Designing an antibody Fv against a MarR-type helix-turn-helix protein

This site asked a binder to handle opposite charges and nonpolar surface at close quarters. On the target, an HTH marR-type domain-containing protein from Actinomycetes, a helix presented arginine and aspartate among proline, alanine and leucine, while the neighbouring strands and loops added more charged groups. Covering such a surface means compensating those charges for the water they lose.

Target sequence: MYKVTAPEETSEDRFFREFGGACAELRQAFARHVGMSAHRVQVLVRLRRGGETSHSDLRQALGVDGASVTRLVKELEAEGLAGRRLDPADNRYTLAALTPAGERLAADLERSHQEYQERLLDGVSTQEREAVLRVLRRVRANVTGQEKS

Starting Fv: VH: EVQLQESGPSLVKPSQTLSLTCSVTGDSVASGAWSWIRKFPGNKLEYMGYIWKREWTFYHPSLKSRISITRDTSKNQYYLQLNSVTTEDTATYYCAREPFDYWGQGTSVTVSS VL: DIVLTQSPATLSVTPGDSVSLSCRASQSIRSFLHWYQQKSHESPRLLIKYASTLASGIPSRFSGSGSGTDFTLSINSVETEDFGMYFCQQLFTDPSTFGGGTKLEIK

A model of the two together, with the target as the first chain:
């Protein structure tokens, strides 16, 4: 009987695993903190910031399939948090917008997110934040450069 | 200072249409959400609906077939129309600005033969 | 529709007493609850917005607390002008709804 051992992790592997893990953990933690799914929060915030928006624009902005966006918007409509109508300029498009109640919820979610971020950054200096920003910008630039080659 | 004032008839006969006006000063009815609320005898408050930007409206489901809320931005007024009234529509009617920081003084409406 | 249940229906007190009024929601409304005072022949007066924020011009003896389903309006040292009706209102979903009220009266 032999034991299966995990491959030794390089420092590069650890670096990117920490990125992915931190991002995933942050999204899940905030969703649990506010008691709703991450996509639901994203729809509410996107509609507050962008105003009346087509379902297709929501799909593109959120990177989710069309059935998921339609279901989320219908759920919000049933709760009185959003409304839907055909675009009067082009009946091929369905537009979504927040109700006054949805606006209040989205504003509250944005405030809660800001407060939550402040707590998550406790013990992280301005210098450390700027260093991380420089790293992230460089990595993103490297991705764009590799796509050209 | 935002002020709202209701006006309209104090007596309406059953089956007629109740029409009320809310006159607004200190703010524009073109922006924001503008509501109608009524208080029945016995102190029960009922939210009736609002008009919002781009003429979006919401009406309480129990009133949806009979209610209309509109506005006239040139007069800075918004309106309640309630069709086919009965004695159960007897109430004091208020206009209010969302999120309900400003209310009118209220107007008493009796529906009676 | 979200039902708001206020208790007690009537509260008889002497000026100087401290009191608490309850509003319970049939489902979570987070903190989207307003408290109002309404005296005879007057319109509702906003006291507390969003569960705990004192409205402009309201004396500090009024305070609000709670979230989710259970909310409390407290009046520290009731004054004679405080007698009247008190209502809660949820602004979480359409239709907005009101509680049945609590009458605060002199003992």
């Amino acid at each position: 009987m032999y034991k299966v051992t995990a491959p030794e992790e390089t420092s590069e592997d650890r670096f990117f695993r920490e990125f992915g893990g931190a991002c995933a953990e942050l999204r899940q933690a905030f969703a649990r903190h506010v008691g709703m799914s991450a996509h639901r929060v994203q729809v509410l915030v996107r509609l507050r910031r962008g105003g009346e928006t087509s379902h297709s624009d929501l799909r593109q902005a959120l990177g989710v399939d069309g059935a998921s966006v339609t279901r989320l918007v219908k759920e919000l409509e049933a709760e009185g948090l959003a409304g839907r109508r055909l675009d009067p300029a082009d009946n091929r498009y369905t537009l979504a917008a927040l109700t006054p109640a949805g606006e209040r919820l989205a504003a509250d979610l944005e405030r809660s997110h800001q407060e939550y971020q402040e707590r998550l950054l406790d013990g992280v200096s301005t210098q450390e934040r700027e260093a991380v920003l420089r790293v992230l910008r460089r990595v993103r630039a490297n991705v764009t450069g590799q796509e050209k080659s | 200072e935002v002020q709202l004032q209701e006006s309209g008839p104090s007596l309406v006969k059953p089956s007629q249409t109740l029409s009320l006006t809310c006159s607004v000063t200190g703010d524009s009815v073109a922006s924001g959400a503008w509501s109608w609320i009524r208080k029945f005898p016995g102190n029960k408050l009922e939210y009736m609906g609002y008009i919002w930007k781009r003429e979006w409206t919401f009406y309480h489901p129990s009133l949806k077939s009979r209610i209309s809320i509109t506005r006239d931005t040139s007069k800075n007024q918004y309106y309640l129309q309630l069709n086919s009234v009965t004695t159960e529509d007897t109430a004091t009617y208020y206009c209010a600005r969302e999120p309900f920081d400003y209310w009118g003084q209220g107007t008493s409406v009796t529906v009676s033969s | 529709d979200i039902v708001l249940t206020q208790s007690p229906a009537t509260l008889s007190v002497t000026p100087g007493d401290s009191v608490s009024l309850s509003c319970r929601a049939s489902q979570s409304i987070r903190s989207f609850l307003h408290w109002y005072q309404q005296k005879s022949h007057e319109s509702p007066r906003l006291l507390i917005k969003y569960a705990s924020t004192l409205a402009s011009g309201i004396p500090s003896r009024f305070s609000g607390s709670g979230s989710g389903t259970d909310f409390t309006l407290s009046i520290n040292s009731v004054e004679t002008e405080d007698f009247g009706m008190y209502f809660c209102q949820q602004l979480f979903t359409d239709p907005s709804t009101f509680g049945g009220g609590t009458k605060l009266e002199i003992k």

All structures and outcomes described here were computed, and none was measured in an experiment. Residues are numbered sequentially along each chain, not by an antibody scheme. Binder residues are marked VH or VL, and unmarked residues belong to the target.

In the starting model, VH Ala33, VH Tyr50 and VH Trp52 gathered around Pro100, while VH Trp56 lay across the strands. VH Glu98 and the backbone of VL Leu91 held Arg104, and VL Arg30 and VL Phe32 met Leu105 and Asp108. Each variant was built on the best design so far, the incumbent, and compared with it.

Checked in silico, VH W56R looked like a downgrade. The tryptophan in CDR-H2 had covered Gly83, Arg84, Arg85 and Ala97, whereas the arginine variant could not be placed reliably. Trading a broad ring for a positive charge near target arginines probably suited this patch poorly.

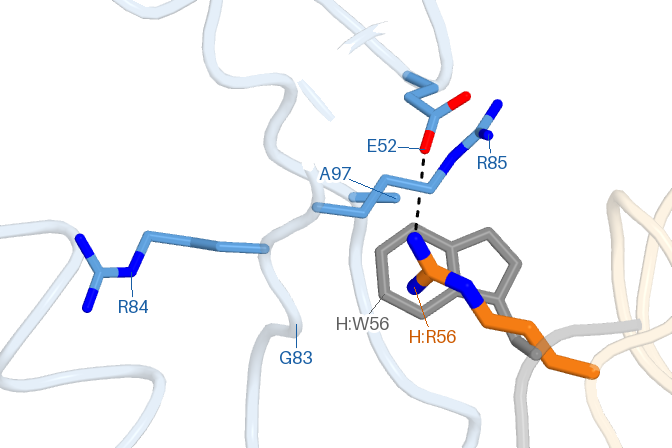
VH W56R near Gly83, Arg84, Arg85 and Ala97, with the old side chain gray, the new one orange and target residues blue. Each close-up shows one of several predicted models, with close polar atoms joined by dashes; the discussion ignores those that don't recur across predictions.

Our model suggested that VH E98D enhanced recognition of the target. This CDR-H3 residue kept its salt bridge to Arg104 with a side chain one methylene shorter, and VH Lys53 gained a salt bridge to Glu103. The shorter reach may have let the Fv settle more favorably. This variant became the incumbent.

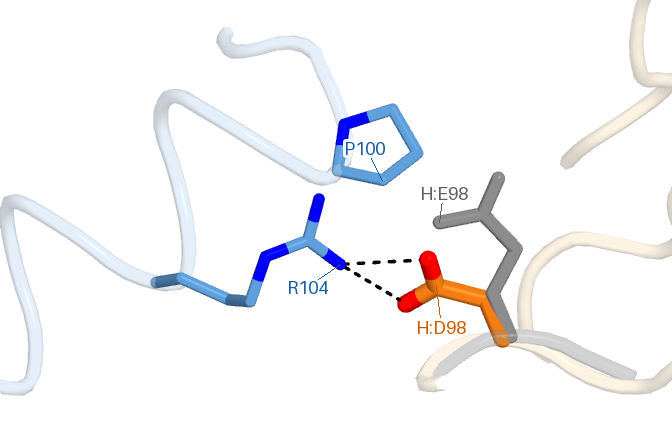
VH E98D with target Pro100 and Arg104.

The VH D98G/VL F92M variant, set against the incumbent, was predicted to be a far weaker binder. VH Asp98 had paired with Arg104, and VL Phe92 had grazed Leu81, Ala101 and Leu105. No dependable pose emerged after the change. Losing the carboxylate was a plausible cause, but neither substitution was tested alone.

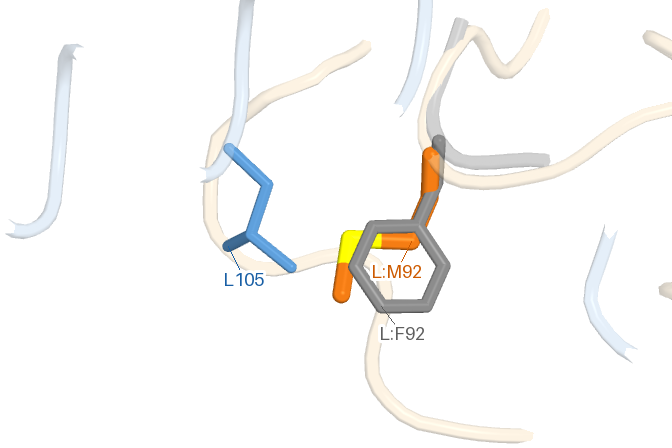
VL F92M beside target Leu105.

Once VL R30I was introduced, binding was expected to decrease. The CDR-L1 arginine had hydrogen-bonded to the Val34 backbone, rested against Leu105 and formed a salt bridge with Asp108. Isoleucine can supply neither polar interaction, which may explain why the model found no convincing placement. The arginine stayed.

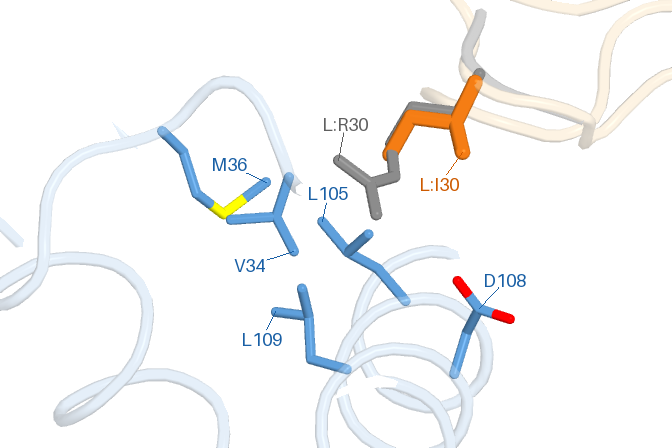
VL R30I among target Val34, Leu105 and Asp108.

With VH D98A/VL D94E introduced, predicted affinity held about steady. VH Ala98 gave up the salt bridge and only brushed Arg104. Meanwhile VL Glu94 in CDR-L3, replacing a loosely engaged aspartate, formed its own salt bridge to Arg104, packed against Gly80, Thr99 and Ala101, and hydrogen-bonded to the Gly80 and Ala101 backbones. One acid apparently stood in for the other, but the pair was not carried forward.

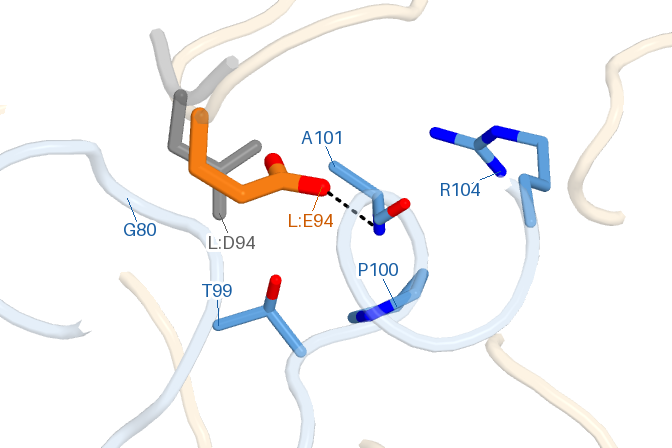
VL D94E with target Gly80, Thr99, Ala101 and Arg104.

In silico, VL F92L looked like a wash. Leucine made the same glancing contacts with Leu81, Ala101 and Leu105 as phenylalanine, suggesting that the ring contributed little. The salt bridge from VH Lys53 to Glu103 disappeared without evident cost, and the incumbent stood.

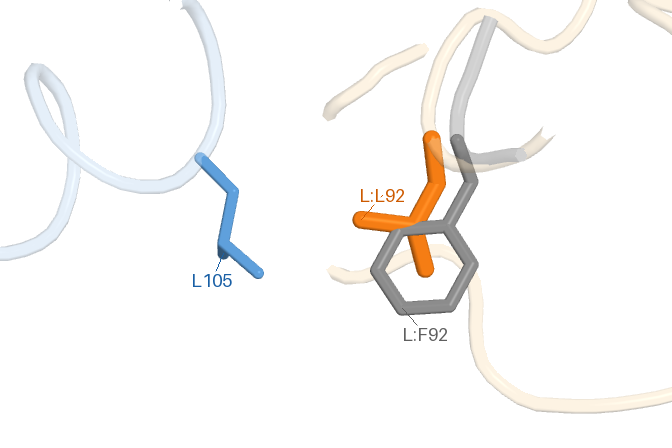
VL F92L beside target Leu105.

The model suggested that VH R54G had little effect on recognition. The arginine had paired with target Glu52 but also sat near the like charge of Arg85. Glycine made no lasting contact, and VH Trp56 picked up a hydrogen bond to Glu52. These losses and gains may have cancelled, and the substitution was not kept.

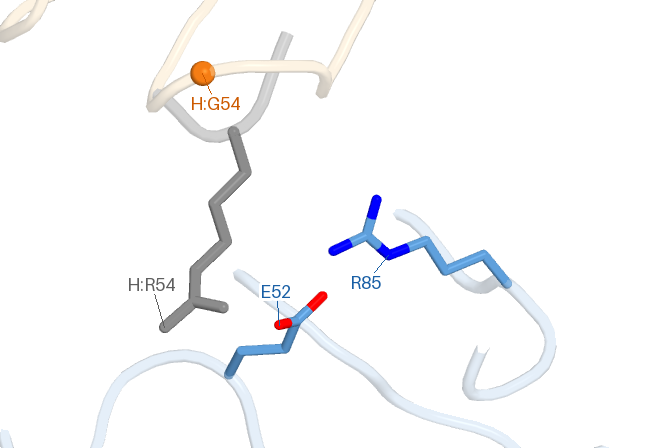
VH R54G with target Glu52 and Arg85.

Set against the incumbent, VH W52D was predicted to be a stronger binder. Tryptophan had lain against Ala97, Leu98, Thr99 and Pro100, while aspartate scarcely reached Pro100. Nearby, VH Arg54 moved onto Ala97, leaving both its Glu52 salt bridge and its repulsive neighbour Arg85, and VH Trp56 also lost contact with Arg85. The benefit may have come from this rearrangement of CDR-H2, since direct contact had shrunk. The variant became the incumbent.

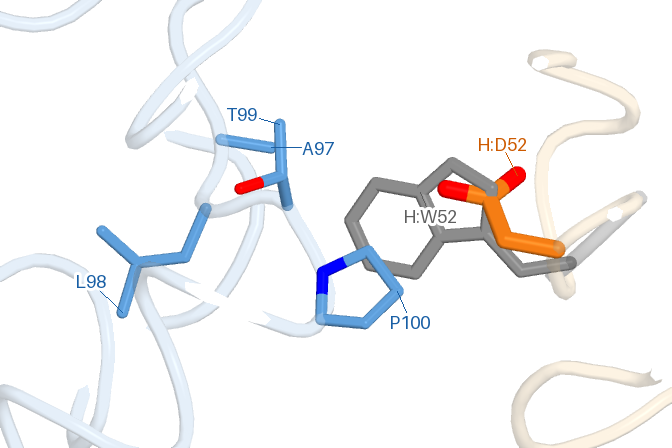
VH W52D against target Ala97, Leu98, Thr99 and Pro100.

With VL R30Y in place, binding was expected to fall below that of the incumbent. Tyrosine only skimmed Val34 and Gly35, giving up the arginine's hydrogen bond to Val34, its packing against Leu105 and its salt bridge to Asp108. As with isoleucine, a neutral side chain seemed a poor replacement for a long, charged hydrogen-bond donor.

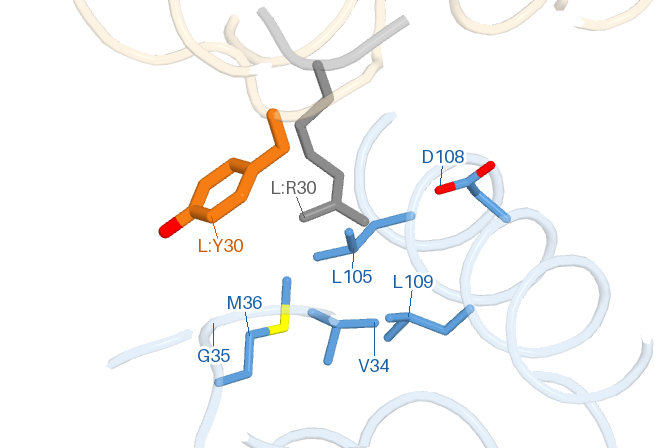
VL R30Y near target Val34, Gly35, Leu105 and Asp108.

After VL D94N, the computed affinity stayed roughly level. Aspartate and asparagine both made only marginal contact with Gly80, and VH Trp56 regained its packing against Arg85. The charge appeared to do little in this pose, and the aspartate was retained.

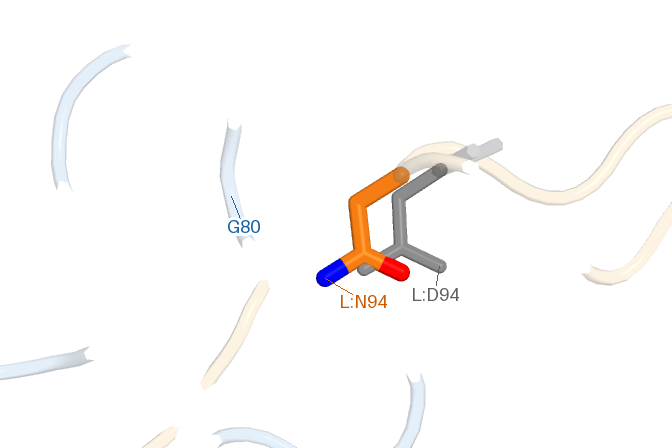
VL D94N beside target Gly80.

Checked in silico again, now alongside VH Asp52, VH R54G looked like an even trade. The arginine's contact with Ala97 gave way to a backbone hydrogen bond from glycine to Arg85, and VH Trp56 gained packing against target Glu52, Arg84 and Arg85. The loop seemed able to compensate, and the incumbent was unchanged.

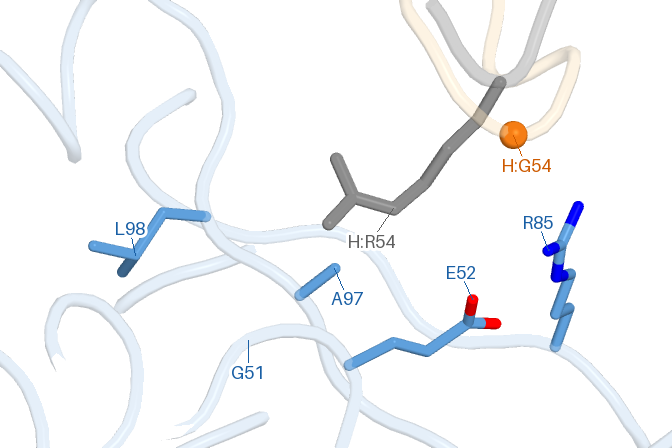
VH R54G with target Glu52, Arg85 and Ala97.

Our model suggested that VH D52S severely hindered recognition. The aspartate had touched Pro100 only lightly, yet the serine variant had no trustworthy pose. That contact did not explain so large a loss. Small size alone was evidently insufficient, and the negative charge may have mattered, so aspartate stayed.

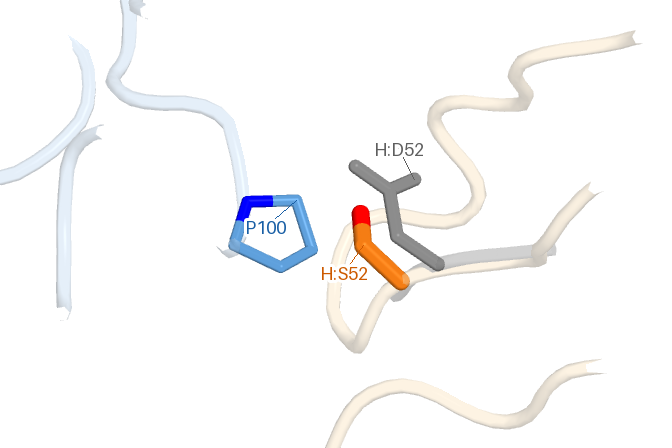
VH D52S beside target Pro100.

The VL F32V variant was modelled as a stronger binder than the incumbent. Phenylalanine had spanned Arg104, Leu105 and Asp108, whereas valine met only Asp108. Elsewhere, VL Tyr50 gained contact with Asp108, VH Trp56 reached Thr99, and VH Arg54 recovered its salt bridge to target Glu52. Less bulk in CDR-L1 may have let the other loops seat better. The substitution was carried forward.

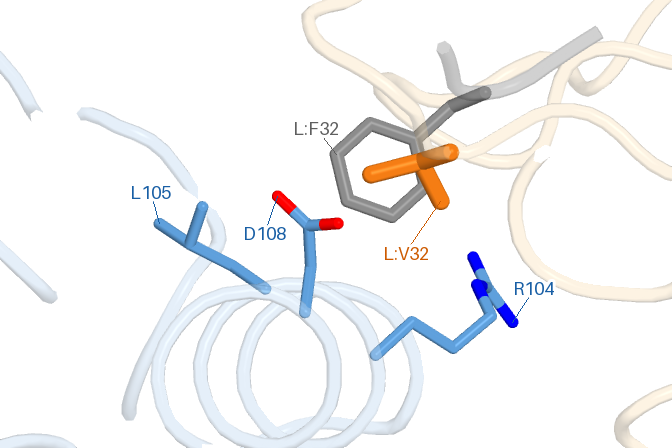
VL F32V facing target Arg104, Leu105 and Asp108.

Once VL F92L/S96V was added, binding was expected to increase. VL Leu92 packed against Leu105, which phenylalanine had merely grazed, and VL Val96 lightly touched Arg104 where serine had made no consistent contact. VL F92L had been neutral on an earlier incumbent, which hinted at a role for the valine, but the changed background left the credit unresolved. Both substitutions entered the incumbent.

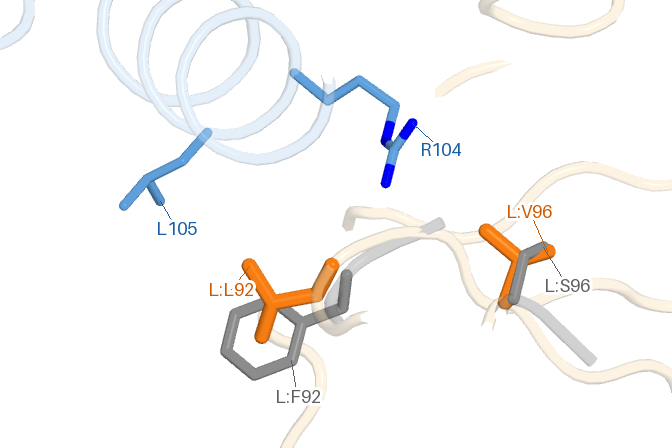
VL F92L/S96V with target Arg104 and Leu105.

With VL L91Q introduced, predicted affinity fell. Glutamine preserved the backbone hydrogen bond and packing with Arg104 and even added a hydrogen bond to it, so the contacts did not account for the decline. One possibility was that burying an amide cost more than the new bond returned. Leucine was kept.

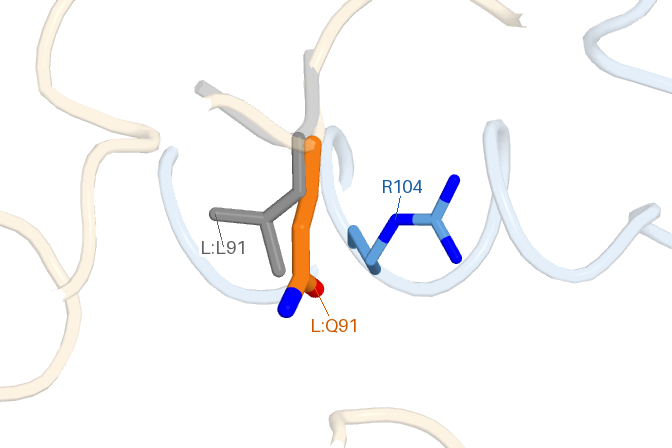
VL L91Q beside target Arg104.

Evaluated in silico, VH R54G/VL R30Y looked like a downgrade. VH Gly54 lost the arginine's contacts with target Glu52 and Ala97, and VH Trp56 came away from Ala97 and Thr99. VL Tyr30 exchanged the hydrogen bond to Val34 for packing against Met36 and Leu105, while VL Ser31 gained a backbone hydrogen bond to Asp108. The earlier single substitutions pointed to VL R30Y as the likelier cause, though on different backgrounds. Neither was adopted.

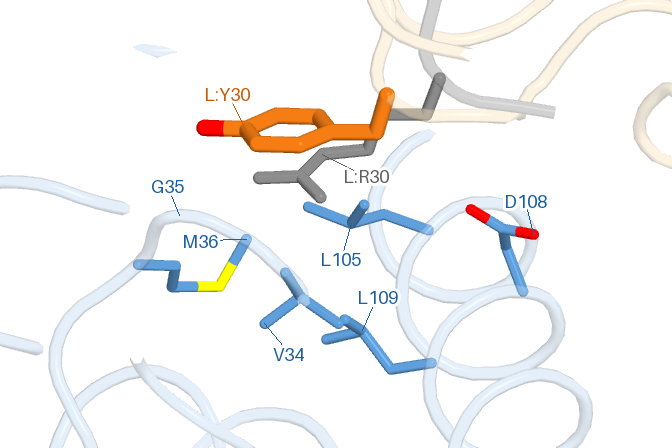
VL R30Y among target Val34, Met36, Leu105 and Asp108.

The model suggested that VH D52W/VL V32F, which restored both starting aromatics, greatly hindered recognition. VH Trp52 extended contact from Pro100 to Leu98 and Thr99, and VL Phe32 extended it from Asp108 to Arg104 and Leu105. However, the pose shifted. VH Arg54 left Ala97 and again approached Arg85, VH Trp56 traded Thr99 for Arg85, and VL Tyr50 lost Asp108. The rings seemed to gain local contact at the expense of overall fit, although their shares of the loss could not be separated.

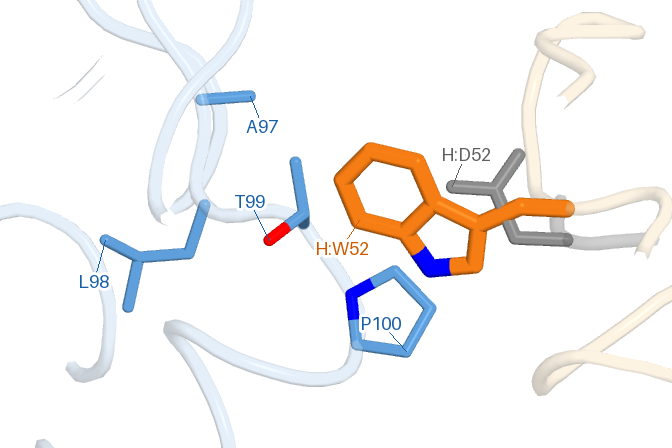
VH D52W against target Ala97, Leu98, Thr99 and Pro100.

The best design overall combined VH W52D/E98D with VL F32V/F92L/S96V. It was predicted to bind far better than the starting Fv, although confidence in its modelled interface was only moderate.

Final Fv: VH: EVQLQESGPSLVKPSQTLSLTCSVTGDSVASGAWSWIRKFPGNKLEYMGYIDKREWTFYHPSLKSRISITRDTSKNQYYLQLNSVTTEDTATYYCARDPFDYWGQGTSVTVSS VL: DIVLTQSPATLSVTPGDSVSLSCRASQSIRSVLHWYQQKSHESPRLLIKYASTLASGIPSRFSGSGSGTDFTLSINSVETEDFGMYFCQQLLTDPVTFGGGTKLEIK

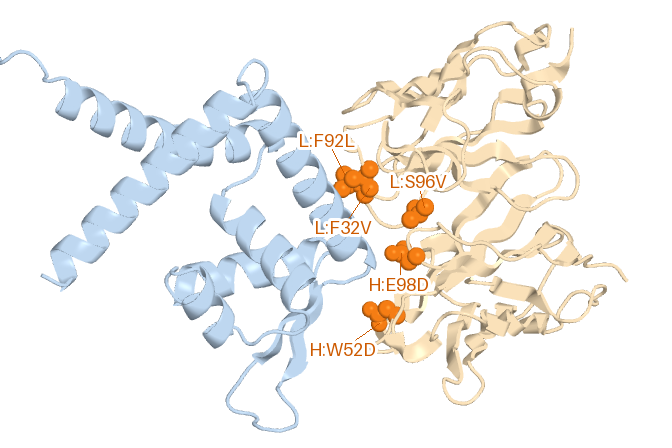
The whole final complex, with the target pale blue, the binder pale orange and side chains that differ from the start as orange spheres.

Taken together, the predictions favored an interface organized around Arg104, with an acidic partner for its charge and nonpolar packing alongside. In the final model, VH Asp98 and VL Asp94 supplied the salt bridges, VH Pro99 and VL Leu91 supplied the packing, and the VL Leu91 backbone added a hydrogen bond. Along the same helix, they favored compact VL Val32 at Asp108, with VL Tyr50 against Asp108 and Arg111, and the aliphatic pair of VL Leu92 and VL Val96 near Leu105 and Arg104. At Pro100 they preferred acidic VH Asp52, beside VH Ala33 and VH Tyr50. The flanks called for the broad ring of VH Trp56 on the strands and the long donor side chain of VL Arg30 at the Val34 backbone, while VH position 54 tolerated glycine.

The predictions disfavored isoleucine or tyrosine at VL 30, arginine at VH 56, serine at VH 52, glutamine at VL 91, the large aromatics at VH 52 and VL 32, and probably leaving Arg104 without an acidic partner. More contact at a single residue was an unreliable guide, and the favored side chains appeared to be those that let the surrounding loops fit.